The target is CarD, a putative transcription factor from Bacillota; the sequence shown may be just one domain of it. Its binding site spans a helical face and a neighboring β-sheet edge, which an 83-residue minibinder meets with three helices and two strands.

Target sequence: MFQIGDRVVHPMHGAGIVEALERRGEKNEVYYVLRLFAGNLKVLVPADKVETIGVRRVISEAEIAKVLRVLGKKDQGKPLLNWNHRYRANLEKIRTGNVFAVAEVVRTLMRQELKKGLSSGEKRMLESAFQILSSELVLAGKLDKSKVESMIKDAVAQG

Starting binder: SRRLSKAELRQIRGKLAVTFAIHLTAAATEAQLDNDAFFQRLARRADEIAEEHERRLEQAQDAGRPPYLVFPDGVIVELEAEQ

A model of the two together, with the target as the first chain:
């Protein structure tokens, strides 16, 4: 499982540090208390659901370059899927929390934003995926938030 | 007590909308999701639920209660308590 001090990523809420274990509710259930890097919010994750929810350890610093390469890749081929299928595929990538899948969502939607604009749902999806990705890179590299945001934007622009 | 800024509320609303869209798609059949009109209604429903939760957070803050959310996956989000 996870220990206090571990740097972890929740697929929907982003990267944080395991601060404590707490018991909550009538059943005295155990929660991991995650302190998110940004803000003064606590995220409590039921310990018995942590694997199902998809909480994982933050990537290593060495893997940051791999993430940046994914962000910089040129888009390949023409999609065979309609808009609904593409949107659903992006939702699934975010749900799994795979760092490279999340980077693909950020890449695709940022480039679409510059060319065609985004629907309101796509804007929210990009905002969520971007925040999740940036929070992980901040913790992985012990970097400033604004620098990480620039690194992401610059990488996406290269492709 | 501490309050969520407008920017923080917008971020939370956005996360909720994406979370509910994921949960609603998981509850639907493939035939339903392939129907464009159905999928658009599903996405709109996720937005409506997120907006309702954002209003409830604002109401709680206006009433002097600390903001507190329970997400569909059982995750709890709350402001850090003062020491």
């Amino acid at each position: 499982m996870f220990q206090i001090g571990d740097r972890v990523v929740h697929p929907m809420h982003g990267a944080g540090i395991v601060e404590a274990l707490e018991r909550r509710g009538e059943k005295n259930e155990v929660y991991y208390v995650l302190r998110l890097f940004a803000g003064n919010l606590k995220v409590l994750v039921p310990a018995d659901k942590v694997e199902t929810i998809g909480v994982r350890r933050v990537i290593s610093e060495a893997e940051i370059a791999k993430v940046l390469r994914v962000l910089g890749k040129k888009d390949q081929g023409k999609p065979l899927l309609n808009w609904n299928h593409r949107y659903r595929a992006n939702l699934e990538k975010i749900r799994t929390g795979n760092v490279f899948a999340v980077a693909e969502v950020v890449r695709t939607l940022m480039r679409q934003e510059l060319k065609k604009g985004l629907s309101s749902g796509e804007k929210r999806m990009l905002e969520s995926a971007f925040q999740i990705l940036s929070s992980e890179l901040v913790l992985a590299g012990k970097l400033d938030k604004s620098k990480v945001e620039s690194m992401i934007k610059d990488a996406v622009a290269q492709g | 007590s501490r309050r969520l800024s407008k920017a923080e509320l917008r971020q939370i609303r956005g996360k909720l909308a994406v979370t509910f869209a994921i949960h609603l798609t998981a509850a639907a059949t493939e035939a339903q999701l392939d129907n464009d009109a159905f999928f658009q209604r599903l996405a709109r429903r996720a937005d409506e639920i997120a907006e309702e939760h954002e209003r409830r957070l604002e109401q709680a803050q206006d009433a002097g209660r600390p903001p507190y959310l329970v997400f569909p996956d059982g995750v709890i989000v709350e402001l850090e308590a003062e020491q």

All structures, and whether each change helps or harms binding, are computed predictions that no measurement has confirmed. Each variant carries replacements in the binder and is compared with the parent, the best design up to that point.

What happens with Gln11Arg in helix 1 and Glu78Phe in strand 2?

Result: The pair is predicted to stabilize the complex, and this variant becomes the parent. Position 78 gives up a salt bridge to target Arg24 but keeps its backbone hydrogen bond to Lys42, and now lays an aromatic ring against target Lys42 and Leu44. Position 11 only grazes the target, before and after. This comparison alone cannot divide the credit.

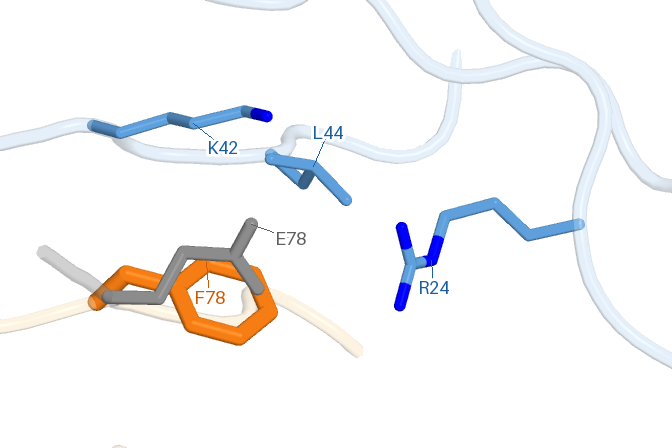
Glu78Phe beside target Arg24, Lys42 and Leu44, with the old side chain gray, the new one orange and target residues blue. These views use one predicted model apiece and draw its polar contacts as dashes; the text follows the consensus of the predictions, so the two can differ.

How does helix 1 take two aromatic residues, Lys15Tyr and Ile22Phe?

Result: They are predicted to destabilize the complex greatly. Lys15 hydrogen-bonds to target Gln131 and the His13 backbone, whereas tyrosine merely rests against His13. Ile22 sits among target Met12, Leu91, Ile94 and Arg95, while phenylalanine reaches only Glu92 and Arg95. The ring may fit this hydrophobic patch poorly, though either loss could matter.

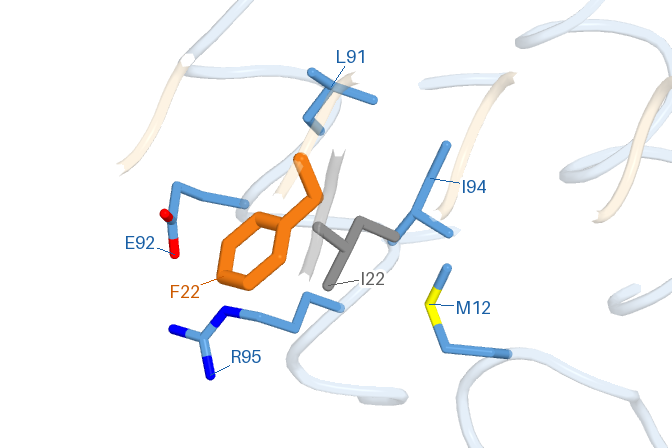
Ile22Phe with target Met12, Leu91, Glu92, Ile94 and Arg95.

What about Asp36Ser and Gln40Glu, which move a negative charge along helix 3?

Result: The modelled complex is destabilized. In the parent, Asp36 hydrogen-bonds to target Asn82, and both its backbone and Gln40 bond to target Asn84. Ser36 only brushes Asn84 and Glu40 finds no lasting partner, so the cost probably lies in dismantling this polar network.

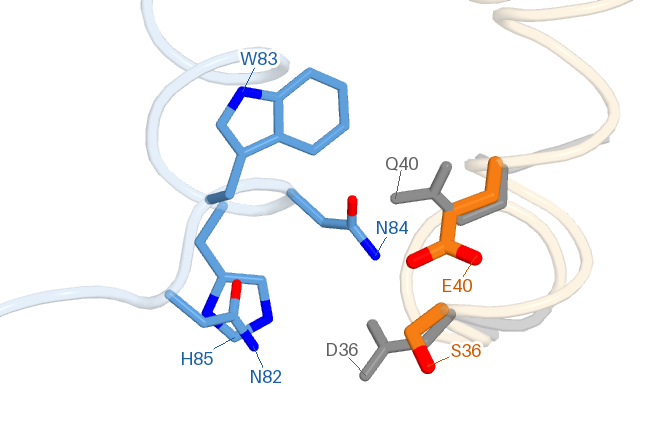
Asp36Ser and Gln40Glu near target Asn82, Trp83, Asn84 and His85.

Does Phe38Gln, also in helix 3, make a difference?

Result: Predicted stability is essentially unchanged, and the parent stays. Neither side chain has a persistent contact with the target, which may be why an amide can stand in for the ring.

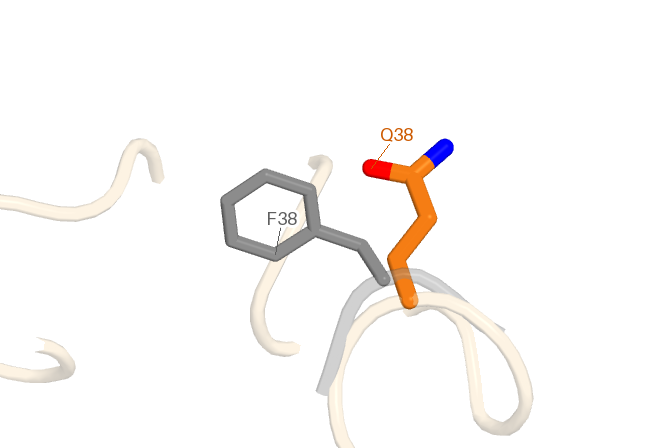
Phe38Gln, with no target residue near enough to draw.

Suppose Lys15Tyr in helix 1 is paired with Gln40Phe in helix 3?

Result: This combination is predicted to destabilize the complex. Tyr15 hydrogen-bonds to target His13 and lies against His13 and Phe37, but lacks lysine's bond to Gln131. Phe40 meets target Trp83 in place of bonding to Asn84, and binder Asp36 loses its bond to target Asn82. The new aromatic contacts apparently do not repay the lost polar ones.

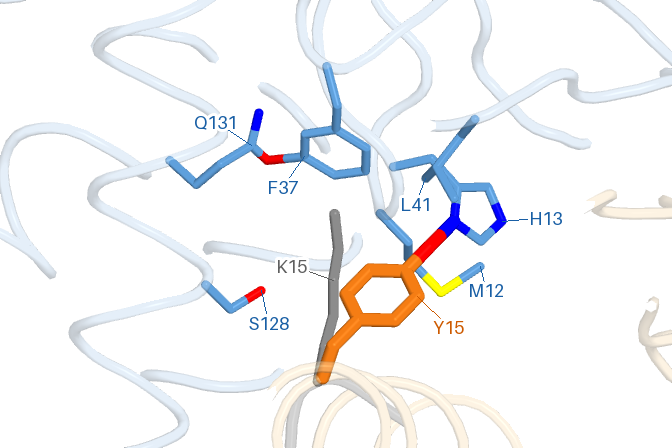
Lys15Tyr among target residues including His13, Phe37 and Gln131.

What do Val75Leu and Ile76Val do, adding one carbon and removing another in strand 2?

Result: The prediction is a destabilized complex. Leu75 touches target His10 and Val43 as well as the original Val45, and Val76 keeps the backbone hydrogen bond to target Leu44. Elsewhere, binder His23 parts from target Met12, and binder Asp73 from target Ile53. The local contacts do not explain the outcome, though leucine generally favors strands less than valine does.

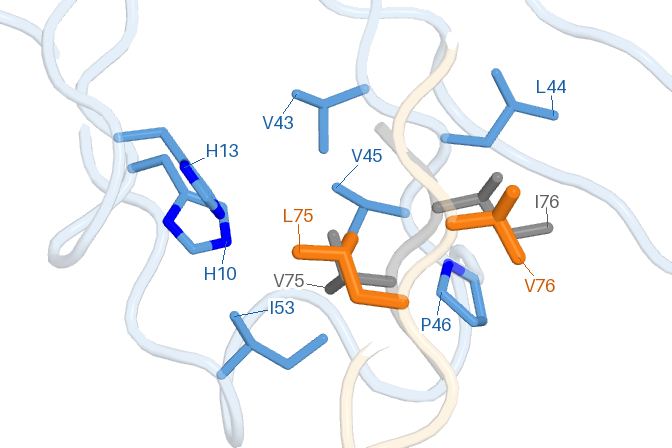
Val75Leu and Ile76Val with target residues including His10, Val43, Leu44 and Val45.

How do two acidic replacements fare, Leu33Asp in helix 2 and Phe78Glu in strand 2?

Result: A large destabilization is predicted. Asp33 forms a salt bridge with target Arg88, against which leucine packs in the parent. Glu78 bridges to target Arg24 and Lys42 but stops packing against Lys42, and binder Phe39 loses target Tyr87. Charged groups must shed water to pair, so these salt bridges may be worth less than the nonpolar contact they displace.

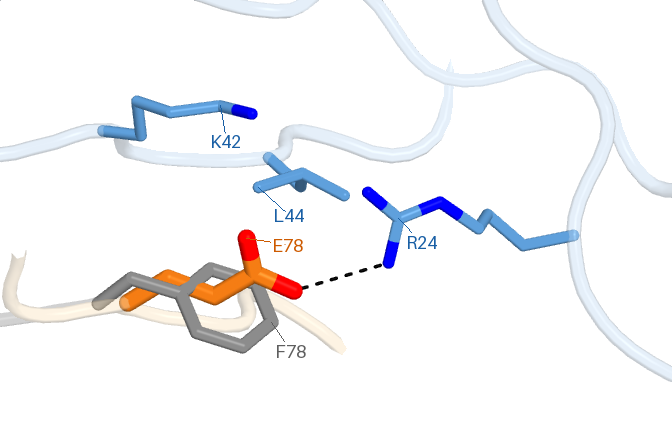
Phe78Glu with target Arg24, Lys42 and Leu44.

What follows from enlarging two small residues, with Ala17Tyr in helix 1 and Gly74Val in strand 2?

Result: The pair is predicted to destabilize the complex severely. Where alanine skims target Arg124, Tyr17 hydrogen-bonds to Tyr87 and presses against Tyr87, Gly121 and Arg124. Position 74 remains in only faint contact. The binder shifts, separating its Val18 from target Arg124 and its Ile22 from target Ile94. Added bulk or the loss of glycine's backbone freedom could be responsible.

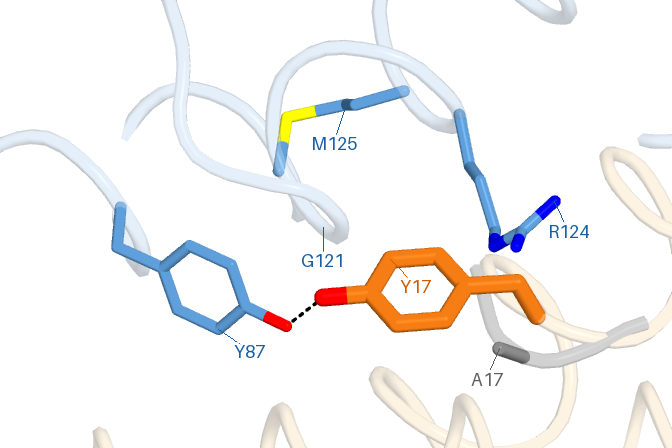
Ala17Tyr beside target Tyr87, Gly121, Arg124 and Met125.

And Ile76Asp on its own, in strand 2?

Result: It is predicted to destabilize the complex. The backbone hydrogen bond to target Leu44 disappears, the binder settles differently, and its Thr19, Ile22 and His23 all leave target Met12. Aspartate is a poor strand former, which may explain why it loses a pairing that both isoleucine and valine keep.

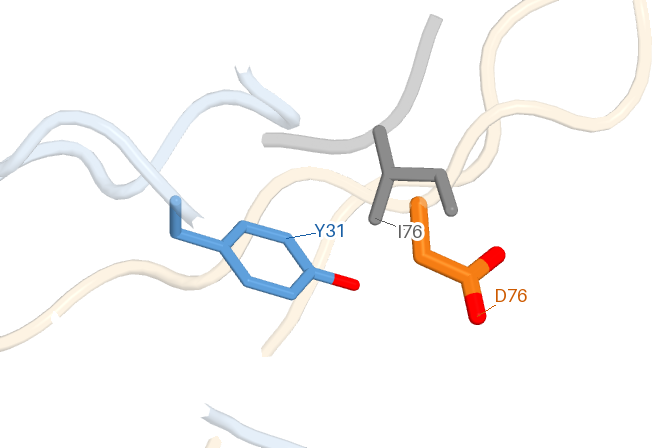
Ile76Asp near target Tyr31, with the old binder laid onto the new pose.

What does Phe78Glu do without an accompanying replacement?

Result: The computed complex is destabilized. Glutamate regains the salt bridge to target Arg24 and keeps the backbone bond to Lys42, but packs only against Leu44. This isolates the benefit of phenylalanine, which probably covers the nonpolar parts of target Lys42 and Leu44 better. The penalty is smaller than with Leu33Asp included, suggesting that Leu33Asp has a cost of its own.

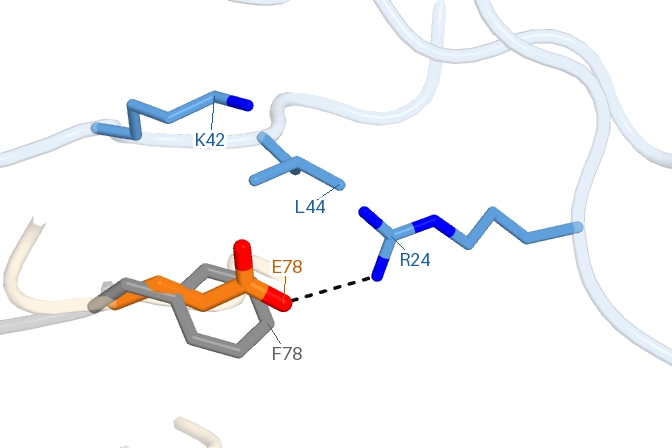
The single replacement Phe78Glu beside target Arg24, Lys42 and Leu44.

Where do Gln40Ser in helix 3 and Glu82His near the binder's C terminus lead?

Result: Predicted stability holds about level, and neither is carried forward. Serine still hydrogen-bonds to target Asn84, unlike glutamate or phenylalanine here, so that bond may count for more than side-chain size. Binder position 82 simply moves its contact from target Gly39 to Asn40.

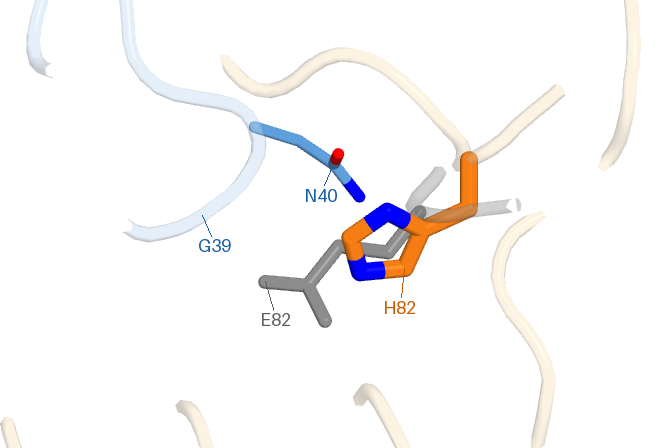
Glu82His next to target Gly39 and Asn40.

What is the effect of Ala43Ile in helix 3?

Result: This replacement is predicted to stabilize the complex, and it joins the parent. Alanine has no lasting target contact, whereas isoleucine reaches target Tyr87. The larger hydrophobic side chain probably fills unused space beside the ring, and it does so without costing other contacts.

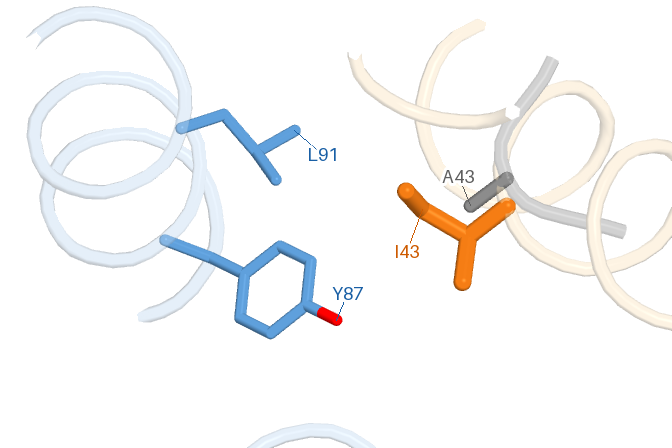
Ala43Ile with target Tyr87 and Leu91.

How does the complex respond to Val18Ala in helix 1?

Result: It is predicted to be strongly destabilized. Valine nestles against target Arg124 and Met125, while alanine makes only glancing contact with Leu91, and binder His23 also loses target Met12. Removing two methyl groups likely leaves a gap between the binder and the target's helices.

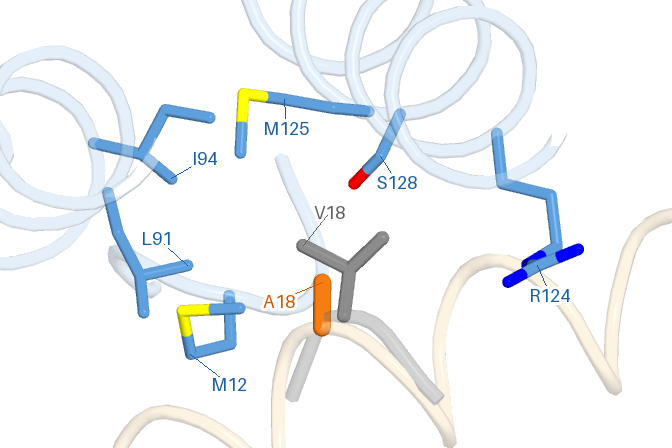
Val18Ala among target residues including Met12, Leu91, Arg124 and Met125.

What comes of Leu69Val in strand 1 with Leu79Tyr in the loop after strand 2?

Result: Together they are predicted to stabilize the complex, and both enter the parent. Tyr79 packs against target Leu41, which leucine hardly reaches, while position 69 has no sustained target contact in either form. The ring's broader surface is a plausible cause, but an effect of Val69 within the binder cannot be excluded.

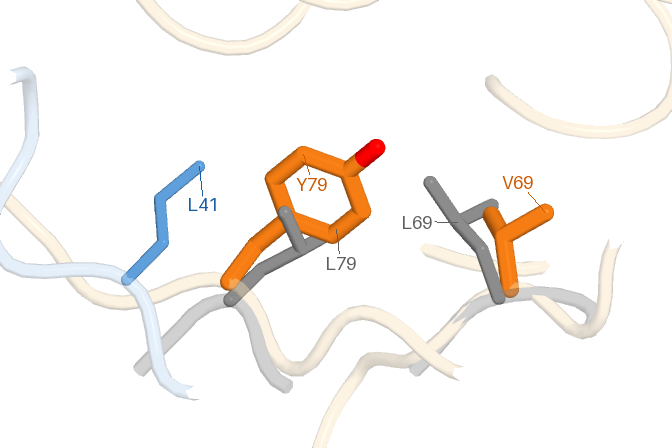
Leu79Tyr and Leu69Val, shown with target Leu41.

What if two charges are changed, through Arg11His in helix 1 and Glu30Gln in helix 2?

Result: No appreciable change in stability is predicted, so the parent is kept. Position 11 stays at the fringe, near target Glu127. Gln30 hydrogen-bonds to target Arg88 in place of a salt bridge, and binder Glu80 loses its links to target Arg35 and Asn40. These particular charge pairs appear dispensable.

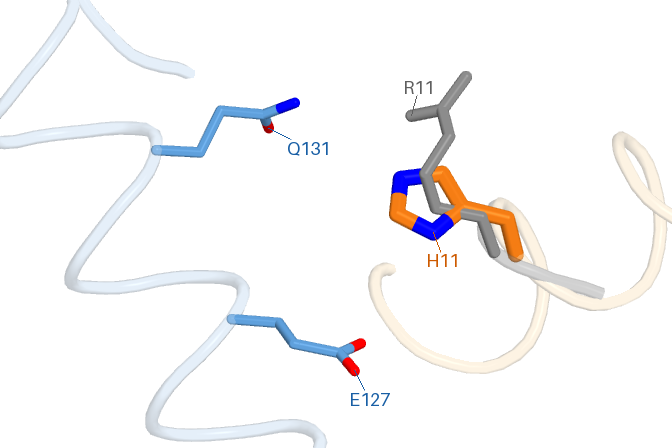
Arg11His near target Glu127 and Gln131.

The best design overall carries Gln11Arg, Ala43Ile, Leu69Val, Glu78Phe and Leu79Tyr. Its complex is predicted to be far more stable than the starting one, and its interface is modelled with confidence.

Final binder: SRRLSKAELRRIRGKLAVTFAIHLTAAATEAQLDNDAFFQRLIRRADEIAEEHERRLEQAQDAGRPPYVVFPDGVIVFYEAEQ

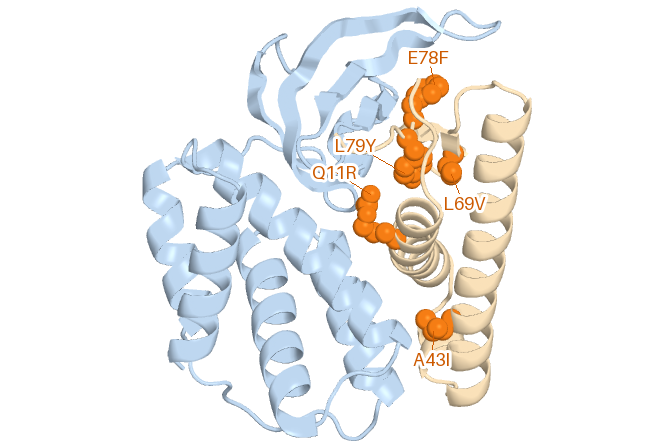
The whole final complex, with the target pale blue, the binder pale orange and side chains that differ from the start as orange spheres.

What, then, does CarD want from a binder? On its helical face, the predictions favor well-fitted hydrophobic side chains: binder Val18 against target Arg124 and Met125, and binder Ile43 against target Tyr87. Paired replacements suggest also keeping binder Ile22 in the patch around target Met12 and Leu91, and binder Leu33 on target Arg88. Around these, they favor hydrogen bonds from binder Lys15 to target Gln131, and from binder Asp36 and a glutamine or serine at 40 to target Asn84.

At the sheet edge, the predictions favor backbone pairing of binder positions 76 and 78 with target Leu44 and Lys42, with β-branched Val75 and Ile76, an aromatic ring at 78 and probably another at 79. They disfavor acidic residues at 76 and 78, shrinking Val18 and, less certainly, aspartate at 33 or extra bulk at 17, 22 and 74. Larger side chains seem to pay where they add nonpolar contact while leaving the binder's placement and backbone pairing intact.